Client: My target is a SAM-dependent methyltransferase from Amycolatopsis, possibly just one domain. Where is the site?

Consultant: It spans several helices and neighbouring loops, mixing hydrophobic patches with charged residues. All structures and binding effects here are inferred by computation, not observed.

Client: Here is the target: MADRTALTAGLLAYVDSLTPEPPALRAVRDETTRMPMLARMVSSAAQARLLALLVATIDARRVLEIGTFTGYSTLAMALSAGPDCVITTCDSVPRWTRIAKRHWDRNGVTGKITLRLGDAGATLAELVATEAEFDLAYIDADKASYPTYYRRCMRLVRPGGLVLLDNTFCLGRVADRTATDAETEAVREVNRLIKADERAQEVVLTIGDGLTIVRRNQDF

And the starting 85-residue minibinder: SEEEKKKLLKKMKKLFKEKNELEEQIVDTVDKGGSDDNKKLTEKLLKELKKVLKKMKSTENKYLEINDEDNDDELVFFLYSTFGG

Predicted complex (target, then binder):
Amino acid sequence: MADRTALTAGLLAYVDSLTPEPPALRAVRDETTRMPMLARMVSSAAQARLLALLVATIDARRVLEIGTFTGYSTLAMALSAGPDCVITTCDSVPRWTRIAKRHWDRNGVTGKITLRLGDAGATLAELVATEAEFDLAYIDADKASYPTYYRRCMRLVRPGGLVLLDNTFCLGRVADRTATDAETEAVREVNRLIKADERAQEVVLTIGDGLTIVRRNQDF
Amino acid sequence: SEEEKKKLLKKMKKLFKEKNELEEQIVDTVDKGGSDDNKKLTEKLLKELKKVLKKMKSTENKYLEINDEDNDDELVFFLYSTFGG
């Protein structure tokens, strides 16, 4: 077994120095973290950079995001997306998405973004009912609903499309035998669903609190 | 009161379950195909889902009013985390 490089605070700071957080994204983070309770909800810069890179790399034209919050990941994707890309982002709390809208306006990307205010599960069912299709879906919302969100997103993305799930380690609780809360069990469930899913080609990355990338196979 | 809070949370739990069941029925009906009967049923289920969502919002608002006169982000986050999006 090969030794792995420890992800020390010093190494993480070095990595941050190589890929500095863009000022537009930093502004979202700074405004969000003024509310200490909400600080943990902002996506990691590294994870958002990878998400944005994938959107650009696959030339995504239609992106679905479950969990807008204050719009950090939304902005990251919109800044990297081509001119024809539309991002549909879902959240139920206007208090937080008002912050997102200001930053999107400030950065000139509002024309790429469709915000769906309301219950995300209901929005996804409506998207299925209207036969909407997406190139990439990003799940970063209430963890108890992750199994449902995954099932809907795999149905909504085209063959060859991507589904990404943030927080698939649930702060390490997925590996803690004493953690039996509903949130942890739901994340364990979605991880098992992905593993067993014959439509899925996936990788689990140890970035942030776990990032799972799923490609929907072409033959489904 | 604490009793009213418990009653509202119990109601939210029931409504959340109804919402999830309607969502599954909608997806299942779409998966059966695009017949006129299935399209009509899908529309009917979407209307029922909208009714449940309105009840959930009303119940949420009552819960927020009981807890304090000043809503705070912590309480909104609790409800969001517990009952989803």
């Amino acid at each position: 077994m090969a030794d792995r490089t420890a992800l020390t605070a010093g190494l993480l700071a070095y990595v941050d120095s190589l890929t500095p957080e863009p000022p537009a994204l930093r502004a979202v983070r700074d405004e969000t973290t003024r509310m200490p309770m909400l600080a943990r909800m902002v996506s990691s810069a590294a994870q958002a950079r990878l998400l944005a890179l994938l959107v650009a790399t696959i030339d995504a034209r239609r992106v679905l995001e479950i969990g807008t919050f204050t719009g950090y990941s939304t902005l990251a994707m919109a800044l990297s997306a081509g001119p024809d890309c539309v991002i549909t982002t879902c959240d139920s709390v206007p208090r937080w998405t008002r912050i997102a809208k200001r930053h999107w306006d400030r950065n000139g990307v509002t024309g790429k973004i469709t915000l769906r205010l309301g219950d995300a599960g209901a929005t996804l069912a409506e998207l299925v009912a209207t036969e909407a299709e997406f190139d990439l879906a990003y799940i970063d919302a209430d963890k108890a609903s992750y199994p449902t969100y995954y099932r809907r997103c795999m149905r909504l993305v085209r063959p060859g499309g991507l589904v990404l799930l943030d927080n698939t380690f649930c702060l390490g609780r997925v590996a803690d035998r004493t953690a039996t809360d509903a949130e942890t069990e739901a994340v364990r469930e979605v991880n098992r669903l992905i593993k067993a899913d014959e439509r899925a080609q996936e990788v689990v990355l140890t970035i942030g609190d776990g990032l799972t990338i799923v490609r929907r196979n072409q033959d489904f | 009161s604490e009793e009213e809070k418990k009653k509202l949370l119990k109601k939210m739990k029931k409504l959340f379950k109804e919402k999830n069941e309607l969502e599954e029925q909608i997806v299942d009906t779409v998966d059966k195909g695009g017949s006129d009967d299935n399209k009509k049923l899908t529309e009917k289920l979407l209307k029922e889902l909208k009714k449940v969502l309105k009840k959930m919002k009303s119940t949420e608002n009552k819960y927020l009013e009981i807890n304090d006169e000043d809503n705070d982000d912590e309480l909104v986050f609790f409800l969001y985390s517990t009952f989803g999006g």

Binder Lys19 forms a salt bridge with target Asp119, and binder Asp73 with target Arg95. What is your estimate for p.Lys19Leu/p.Asp73Asn: stronger, weaker or unchanged binding?

Consultant: Much weaker, by this estimate. No reliable complex emerges, plausibly because neutral side chains forfeit both charge pairs.

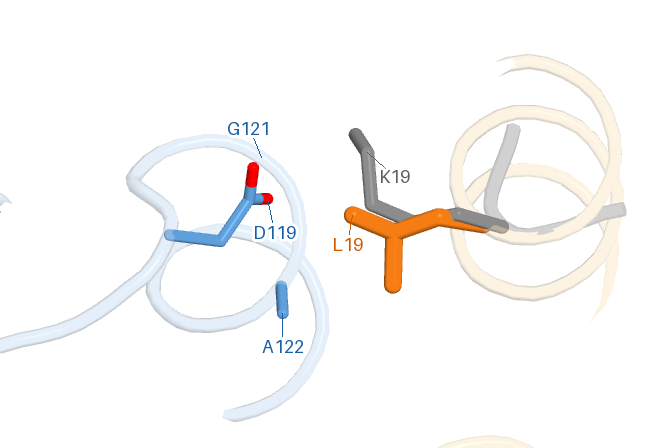
The p.Lys19Leu mutation, overlaid on the earlier pose near target Asp119, with the old side chain gray, the new orange and target residues blue. Here and below, any dashes link polar atoms that lie close in one sampled model; some don't hold up in repeat predictions, and the text doesn't count them.

Client: Binder Leu53 rests against target Asp119 and Ala122, and binder Tyr80 against target Val93. Would you expect p.Leu53Phe/p.Tyr80Arg to help engagement?

Consultant: No, it should hinder it severely. The binder cannot be placed reliably. Phenylalanine may crowd the interface, or arginine may suit a hydrophobic neighbour poorly.

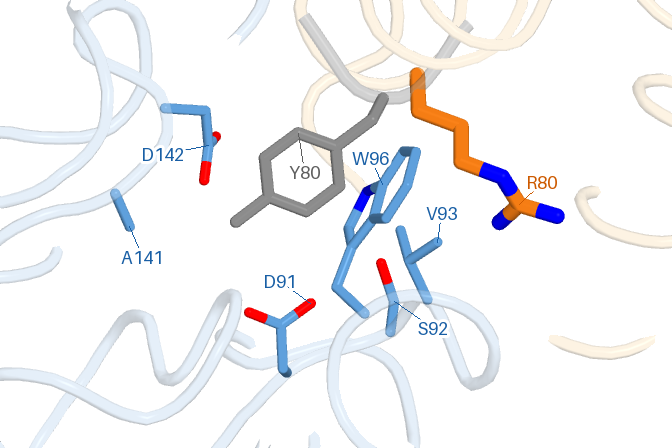
The p.Tyr80Arg mutation near target Val93, Trp96 and Asp142.

Client: Does p.Leu53Tyr/p.Glu74Asp make a weaker binder? It changes that same leucine, plus the glutamate touching target Met37.

Consultant: Yes, far weaker in the prediction, with no dependable pose. Two failures with rings at binder position 53 suggest limited room, though neither came alone.

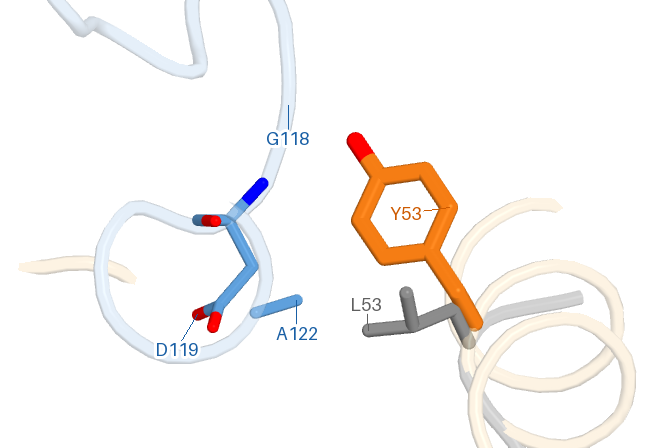
The p.Leu53Tyr mutation beside target Gly118, Asp119 and Ala122.

Client: Binder Glu23 lies against target Gly121, Ala122 and Ala125, hydrogen-bonding to Ala122's backbone, close to Asp119. Binder Glu60 has no lasting contact. With only p.Glu23Ala/p.Glu60Lys changed, would binding stay the same?

Consultant: No, it is predicted to increase, making this the best design so far. Ala23 only grazes the target, and Lys60 makes no stable contact. Binder Val27, Asp73 and Val76 gain packing on target Ala125, Met37 and Trp96 respectively, while binder Gly85 loses its hydrogen bonds to target Ser92. Relieving repulsion from target Asp119 probably helps, but the mutations' effects cannot be separated. Both carry forward.

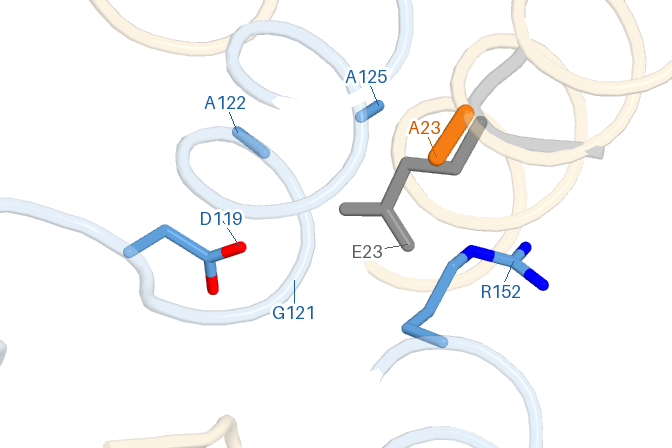
The p.Glu23Ala mutation near target Asp119, Gly121, Ala122 and Ala125.

Client: Categorise the affinity effect of p.Ala23Tyr/p.Val30Asp/p.Leu49Thr. Besides that alanine, it replaces a valine against target Val128 and Ala129, and a leucine against target Ala122.

Consultant: Predicted affinity-reducing. The binder shifts: its Tyr23 hydrogen-bonds to target Asp119 and Ala122, and its Asp30 pairs with target Arg152. But binder Thr49 loses contact, and Ile26 and Val27 leave target Ala125. The new polar contacts apparently cannot repay the lost packing.

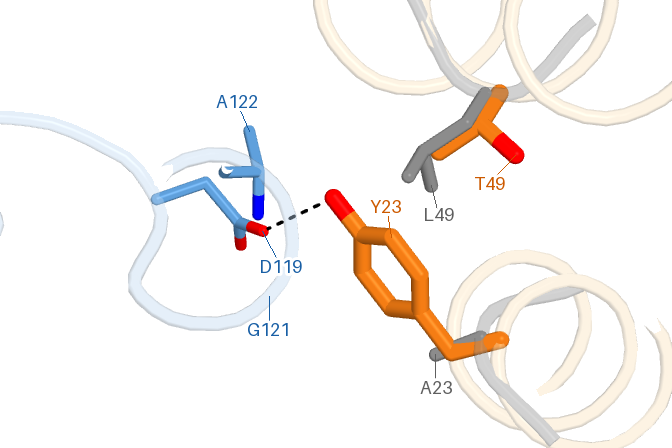
The p.Ala23Tyr/p.Leu49Thr mutations near target Asp119, Gly121 and Ala122, with the old binder overlaid on the new pose.

Client: Binder Lys13 has no regular target contact, and binder Glu69, in a loop, brushes target Arg95. Your estimate for p.Lys13Glu/p.Glu69Ser?

Consultant: It weakens binding, by this estimate. Neither new residue holds a contact. Elsewhere, despite some gains, binder Val76 loses target Val93, and binder Tyr80 loses target Trp96 and Ala141. The contacts leave the link to these mutations unclear.

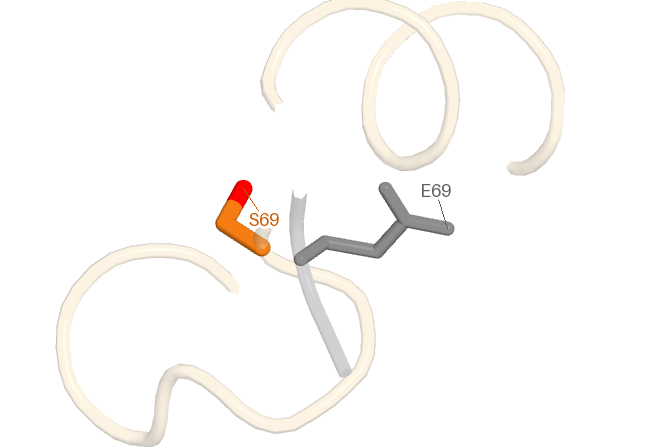
The p.Glu69Ser mutation, with no target residue close enough to draw.

Client: Binder Phe16 skims target Asp119, and binder Leu49 meets target Ala122. Should p.Phe16Tyr/p.Leu49Ile help?

Consultant: No, predicted engagement is about the same, so it is not kept. Binder Tyr16 grazes target Asp142 and Ser145, and binder Asp72 gains a salt bridge with target Arg95. Ile49 retains the leucine's contact, suggesting either aliphatic shape serves.

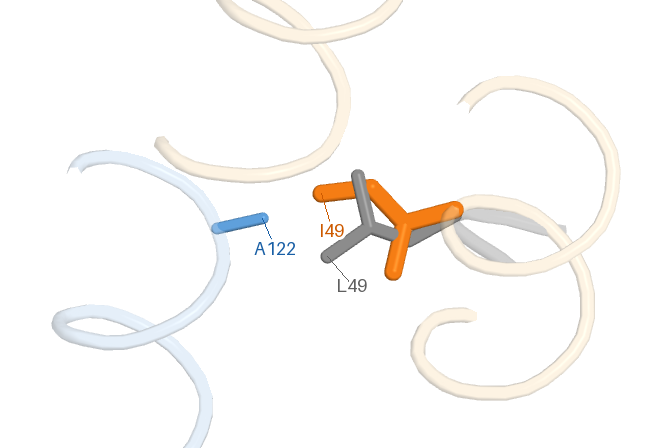
The p.Leu49Ile mutation beside target Ala122.

Client: Binder Ile26 sits on target Ala125. Binder Tyr80 now contacts target Val93, Trp96, Ala141 and Asp142, hydrogen-bonding to the last one's backbone. Binder Ser81 brushes target Asp142 and Glu183. Would p.Ile26Tyr/p.Tyr80Phe/p.Ser81Tyr weaken binding?

Consultant: Yes, greatly, according to the prediction. No credible complex forms. Phenylalanine lacks the hydroxyl presumably making that hydrogen bond, and either new tyrosine could cause crowding.

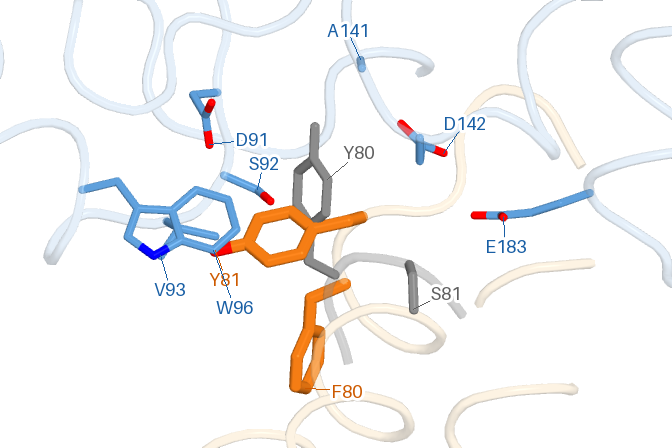
The p.Tyr80Phe/p.Ser81Tyr mutations, overlaid on the earlier pose near target Val93, Trp96, Asp142 and Glu183.

Client: Would binding hold with just p.Leu49Phe/p.Asp73Leu? The leucine touches target Ala122; the aspartate touches target Met37 and pairs with Arg95.

Consultant: No, it should fall sharply, and the pose becomes uncertain. Both variants removing binder Asp73's charge fail, hinting that its salt bridge matters, though the added ring could also be responsible.

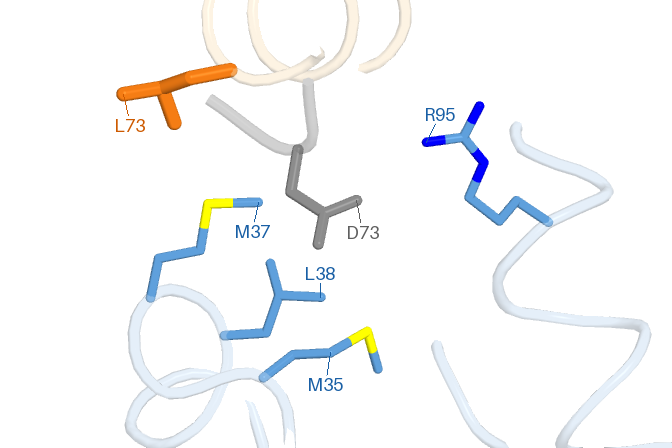
The p.Asp73Leu mutation near target Met37, Leu38 and Arg95.

Client: Categorise p.Val30Met/p.Phe83Arg. The valine lies against target Val128 and Ala129; the phenylalanine just reaches target Asp119.

Consultant: Strongly affinity-reducing, as modelled, with no trustworthy placement. Methionine may be too long, or losing the phenylalanine may disturb the binder's own packing.

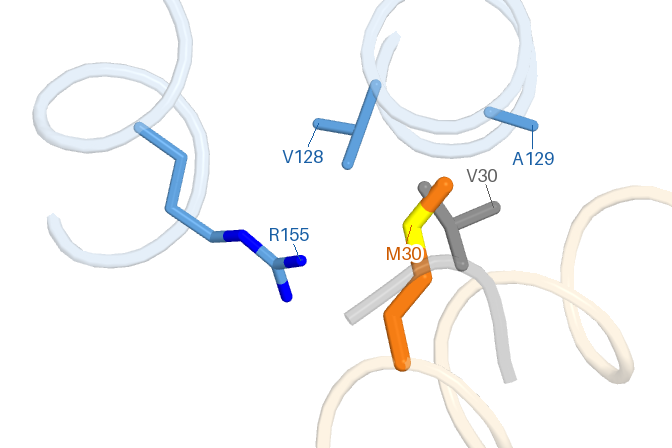
The p.Val30Met mutation near target Val128, Ala129 and Arg155.

Client: Binder Ala23 grazes target Gly121, Ala125 and Arg152, while binder Ile26 rests on that same Ala125. Your estimate for p.Ala23Leu/p.Ile26Phe?

Consultant: Far weaker predicted binding, without a convincing complex. This target helix presents glycine and alanines, allowing a close approach that larger side chains probably obstruct.

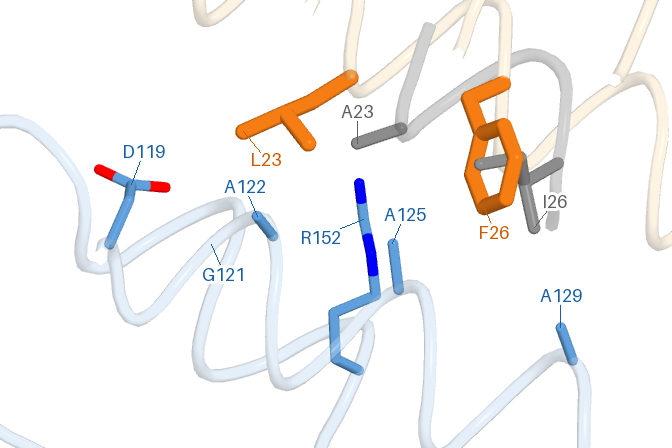
The p.Ala23Leu/p.Ile26Phe mutations near target Gly121, Ala122, Ala125 and Arg152.

Client: Binder Val27 contacts target Ala125, Val128 and Arg152. The backbone of the binder's terminal Gly85 hydrogen-bonds to target Ala120 and Asp142. Would you expect p.Val27Trp/p.Gly85Tyr to help?

Consultant: No, it should badly hinder engagement. No binding arrangement is dependable, perhaps because large rings cannot fit where small residues nestled.

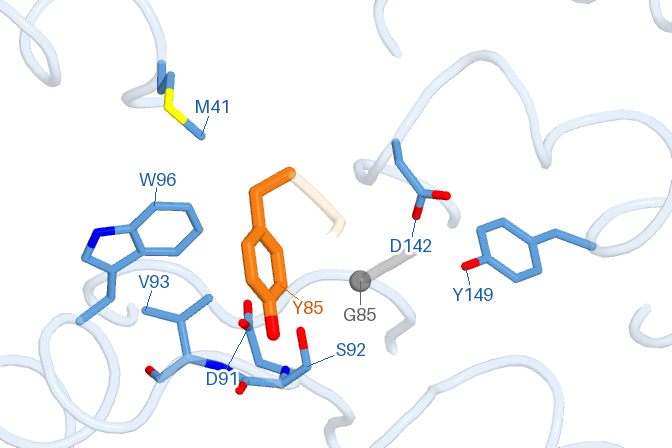
The p.Gly85Tyr mutation, overlaid on the earlier pose near target Ser92, Asp142 and Tyr149.

Client: I wonder whether p.Ile26Pro/p.Phe77Tyr weakens binding. The isoleucine meets target Ala125, the phenylalanine target Met37 and Met41.

Consultant: Yes, it is predicted to be much weaker, with no reliable pose. Proline is the likelier cause, since it disrupts backbone hydrogen bonding and falls within the binder's first helix.

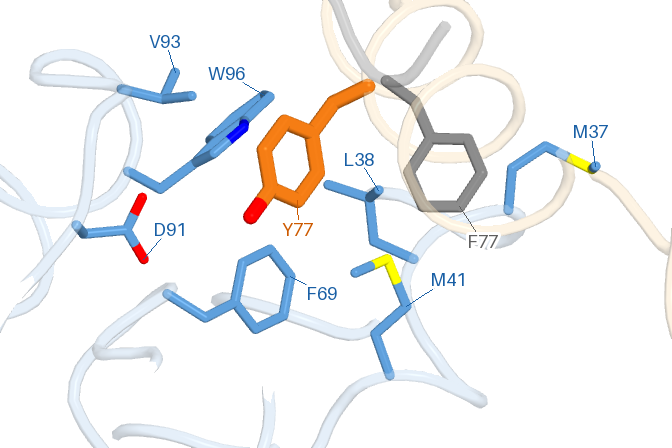
The p.Phe77Tyr mutation near target Met37, Met41 and Trp96.

Client: Binder Lys19 and Glu24 pair with target Asp119 and Arg152 respectively; binder Val76 touches target Val93, Arg95 and Trp96. Would p.Lys19Tyr/p.Glu24Arg/p.Val76Ser leave binding unchanged?

Consultant: No, expect a steep decrease. The complex cannot be modelled convincingly. Two salt bridges are forfeited, arginine would face arginine, and serine offers little hydrophobic surface; any could contribute.

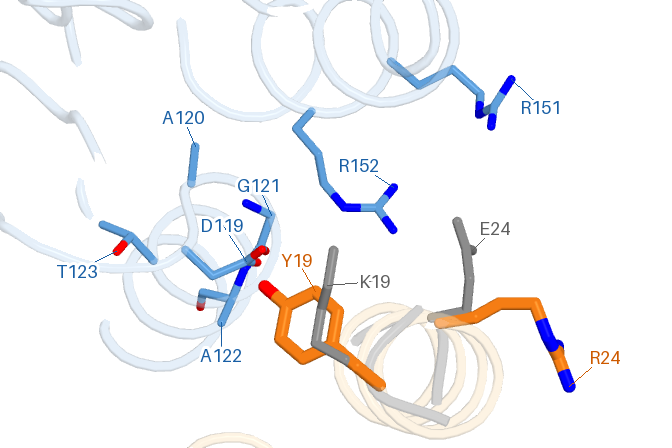
The p.Lys19Tyr/p.Glu24Arg mutations, overlaid on the earlier pose near target Asp119, Arg151 and Arg152.

Client: Categorise p.Phe16Tyr/p.Glu24Tyr/p.Tyr80Phe. The original residues respectively skim target Asp119, pair with target Arg152, and lie among target Val93, Trp96, Ala141 and Asp142.

Consultant: Predicted affinity-reducing. The binder repositions, and its Tyr16 hydrogen-bonds to target Ser145. However, binder Tyr24 only brushes target Arg152, binder Phe80 disengages, and binder Asp73 loses its salt bridge. Tyr16 was tolerated earlier, so losing the charge at 24 or the hydroxyl at 80 seems the likelier cause.

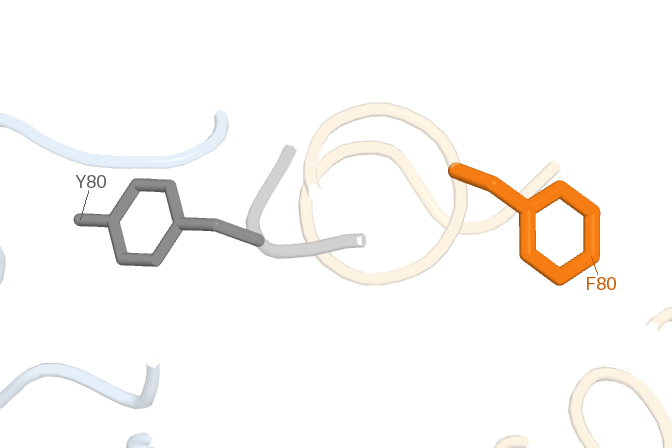
The p.Tyr80Phe mutation, with the old binder overlaid on the new pose and no target residue close enough to draw.

Client: Binder Glu21 has no lasting contact. Binder Val76 touches target Val93, Arg95 and Trp96, and binder Phe77 touches target Met37 and Met41. Your estimate for p.Glu21Ser/p.Val76Leu/p.Phe77Tyr?

Consultant: It strengthens binding, by this estimate, and all three are kept. Binder Ser21 makes no stable contact, and binder Leu76 retains target Val93 and Arg95. Binder Tyr77 keeps both methionines and adds target Trp96, to which binder Asp73 now hydrogen-bonds. The patch seems better filled, though no single mutation can be credited. Tolerance of Tyr77 also supports blaming the proline earlier.

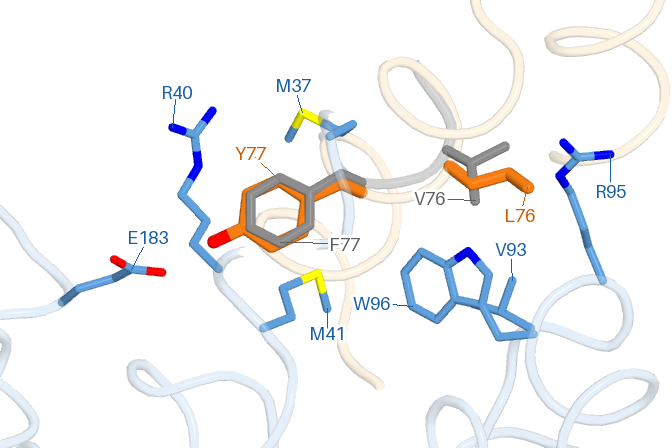
The p.Val76Leu/p.Phe77Tyr mutations near target Met37, Met41, Val93, Arg95 and Trp96.

Client: Which design is best overall?

Consultant: That one, with a confidently modelled interface and far better predicted binding than the start. It carries p.Glu21Ser/p.Glu23Ala/p.Glu60Lys/p.Val76Leu/p.Phe77Tyr: SEEEKKKLLKKMKKLFKEKNSLAEQIVDTVDKGGSDDNKKLTEKLLKELKKVLKKMKSTKNKYLEINDEDNDDELLYFLYSTFGG

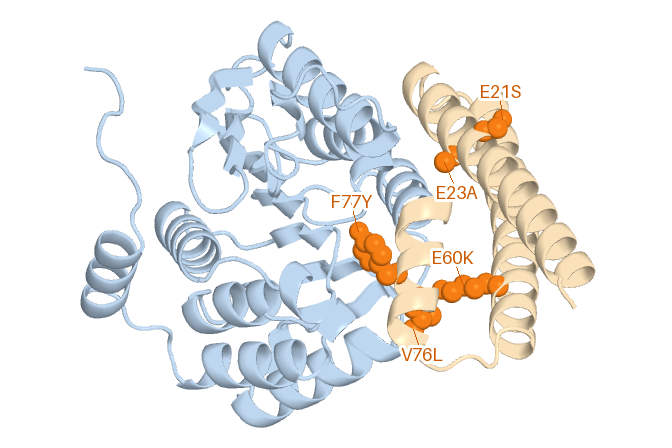
The whole final complex, with the target pale blue, the binder pale orange and side chains differing from the start as orange spheres.

Client: So what does this target want?

Consultant: The predictions favor two hydrophobic patches supported by complementary charges. Against the target helix running from Ala122 to Ala129, they favor aliphatic binder residues: Ile26, Val27, Val30, Leu46, Leu53, and leucine or isoleucine at 49, with a small residue at 23. Against target Met37, Met41, Val93 and Trp96, they favor binder Leu76, Tyr77 and Tyr80, with the last one's hydroxyl intact and Gly85 nearby.

The favored designs also pair binder Lys19, Glu24, Asp31 and Asp73 with target Asp119, Arg152, Arg155 and Arg95 respectively. The predictions argue against breaking those pairs, placing an acid at binder position 23, or putting bulky rings or proline against the alanine-rich target helix. Since mutations always came in groups, each preference remains an inference.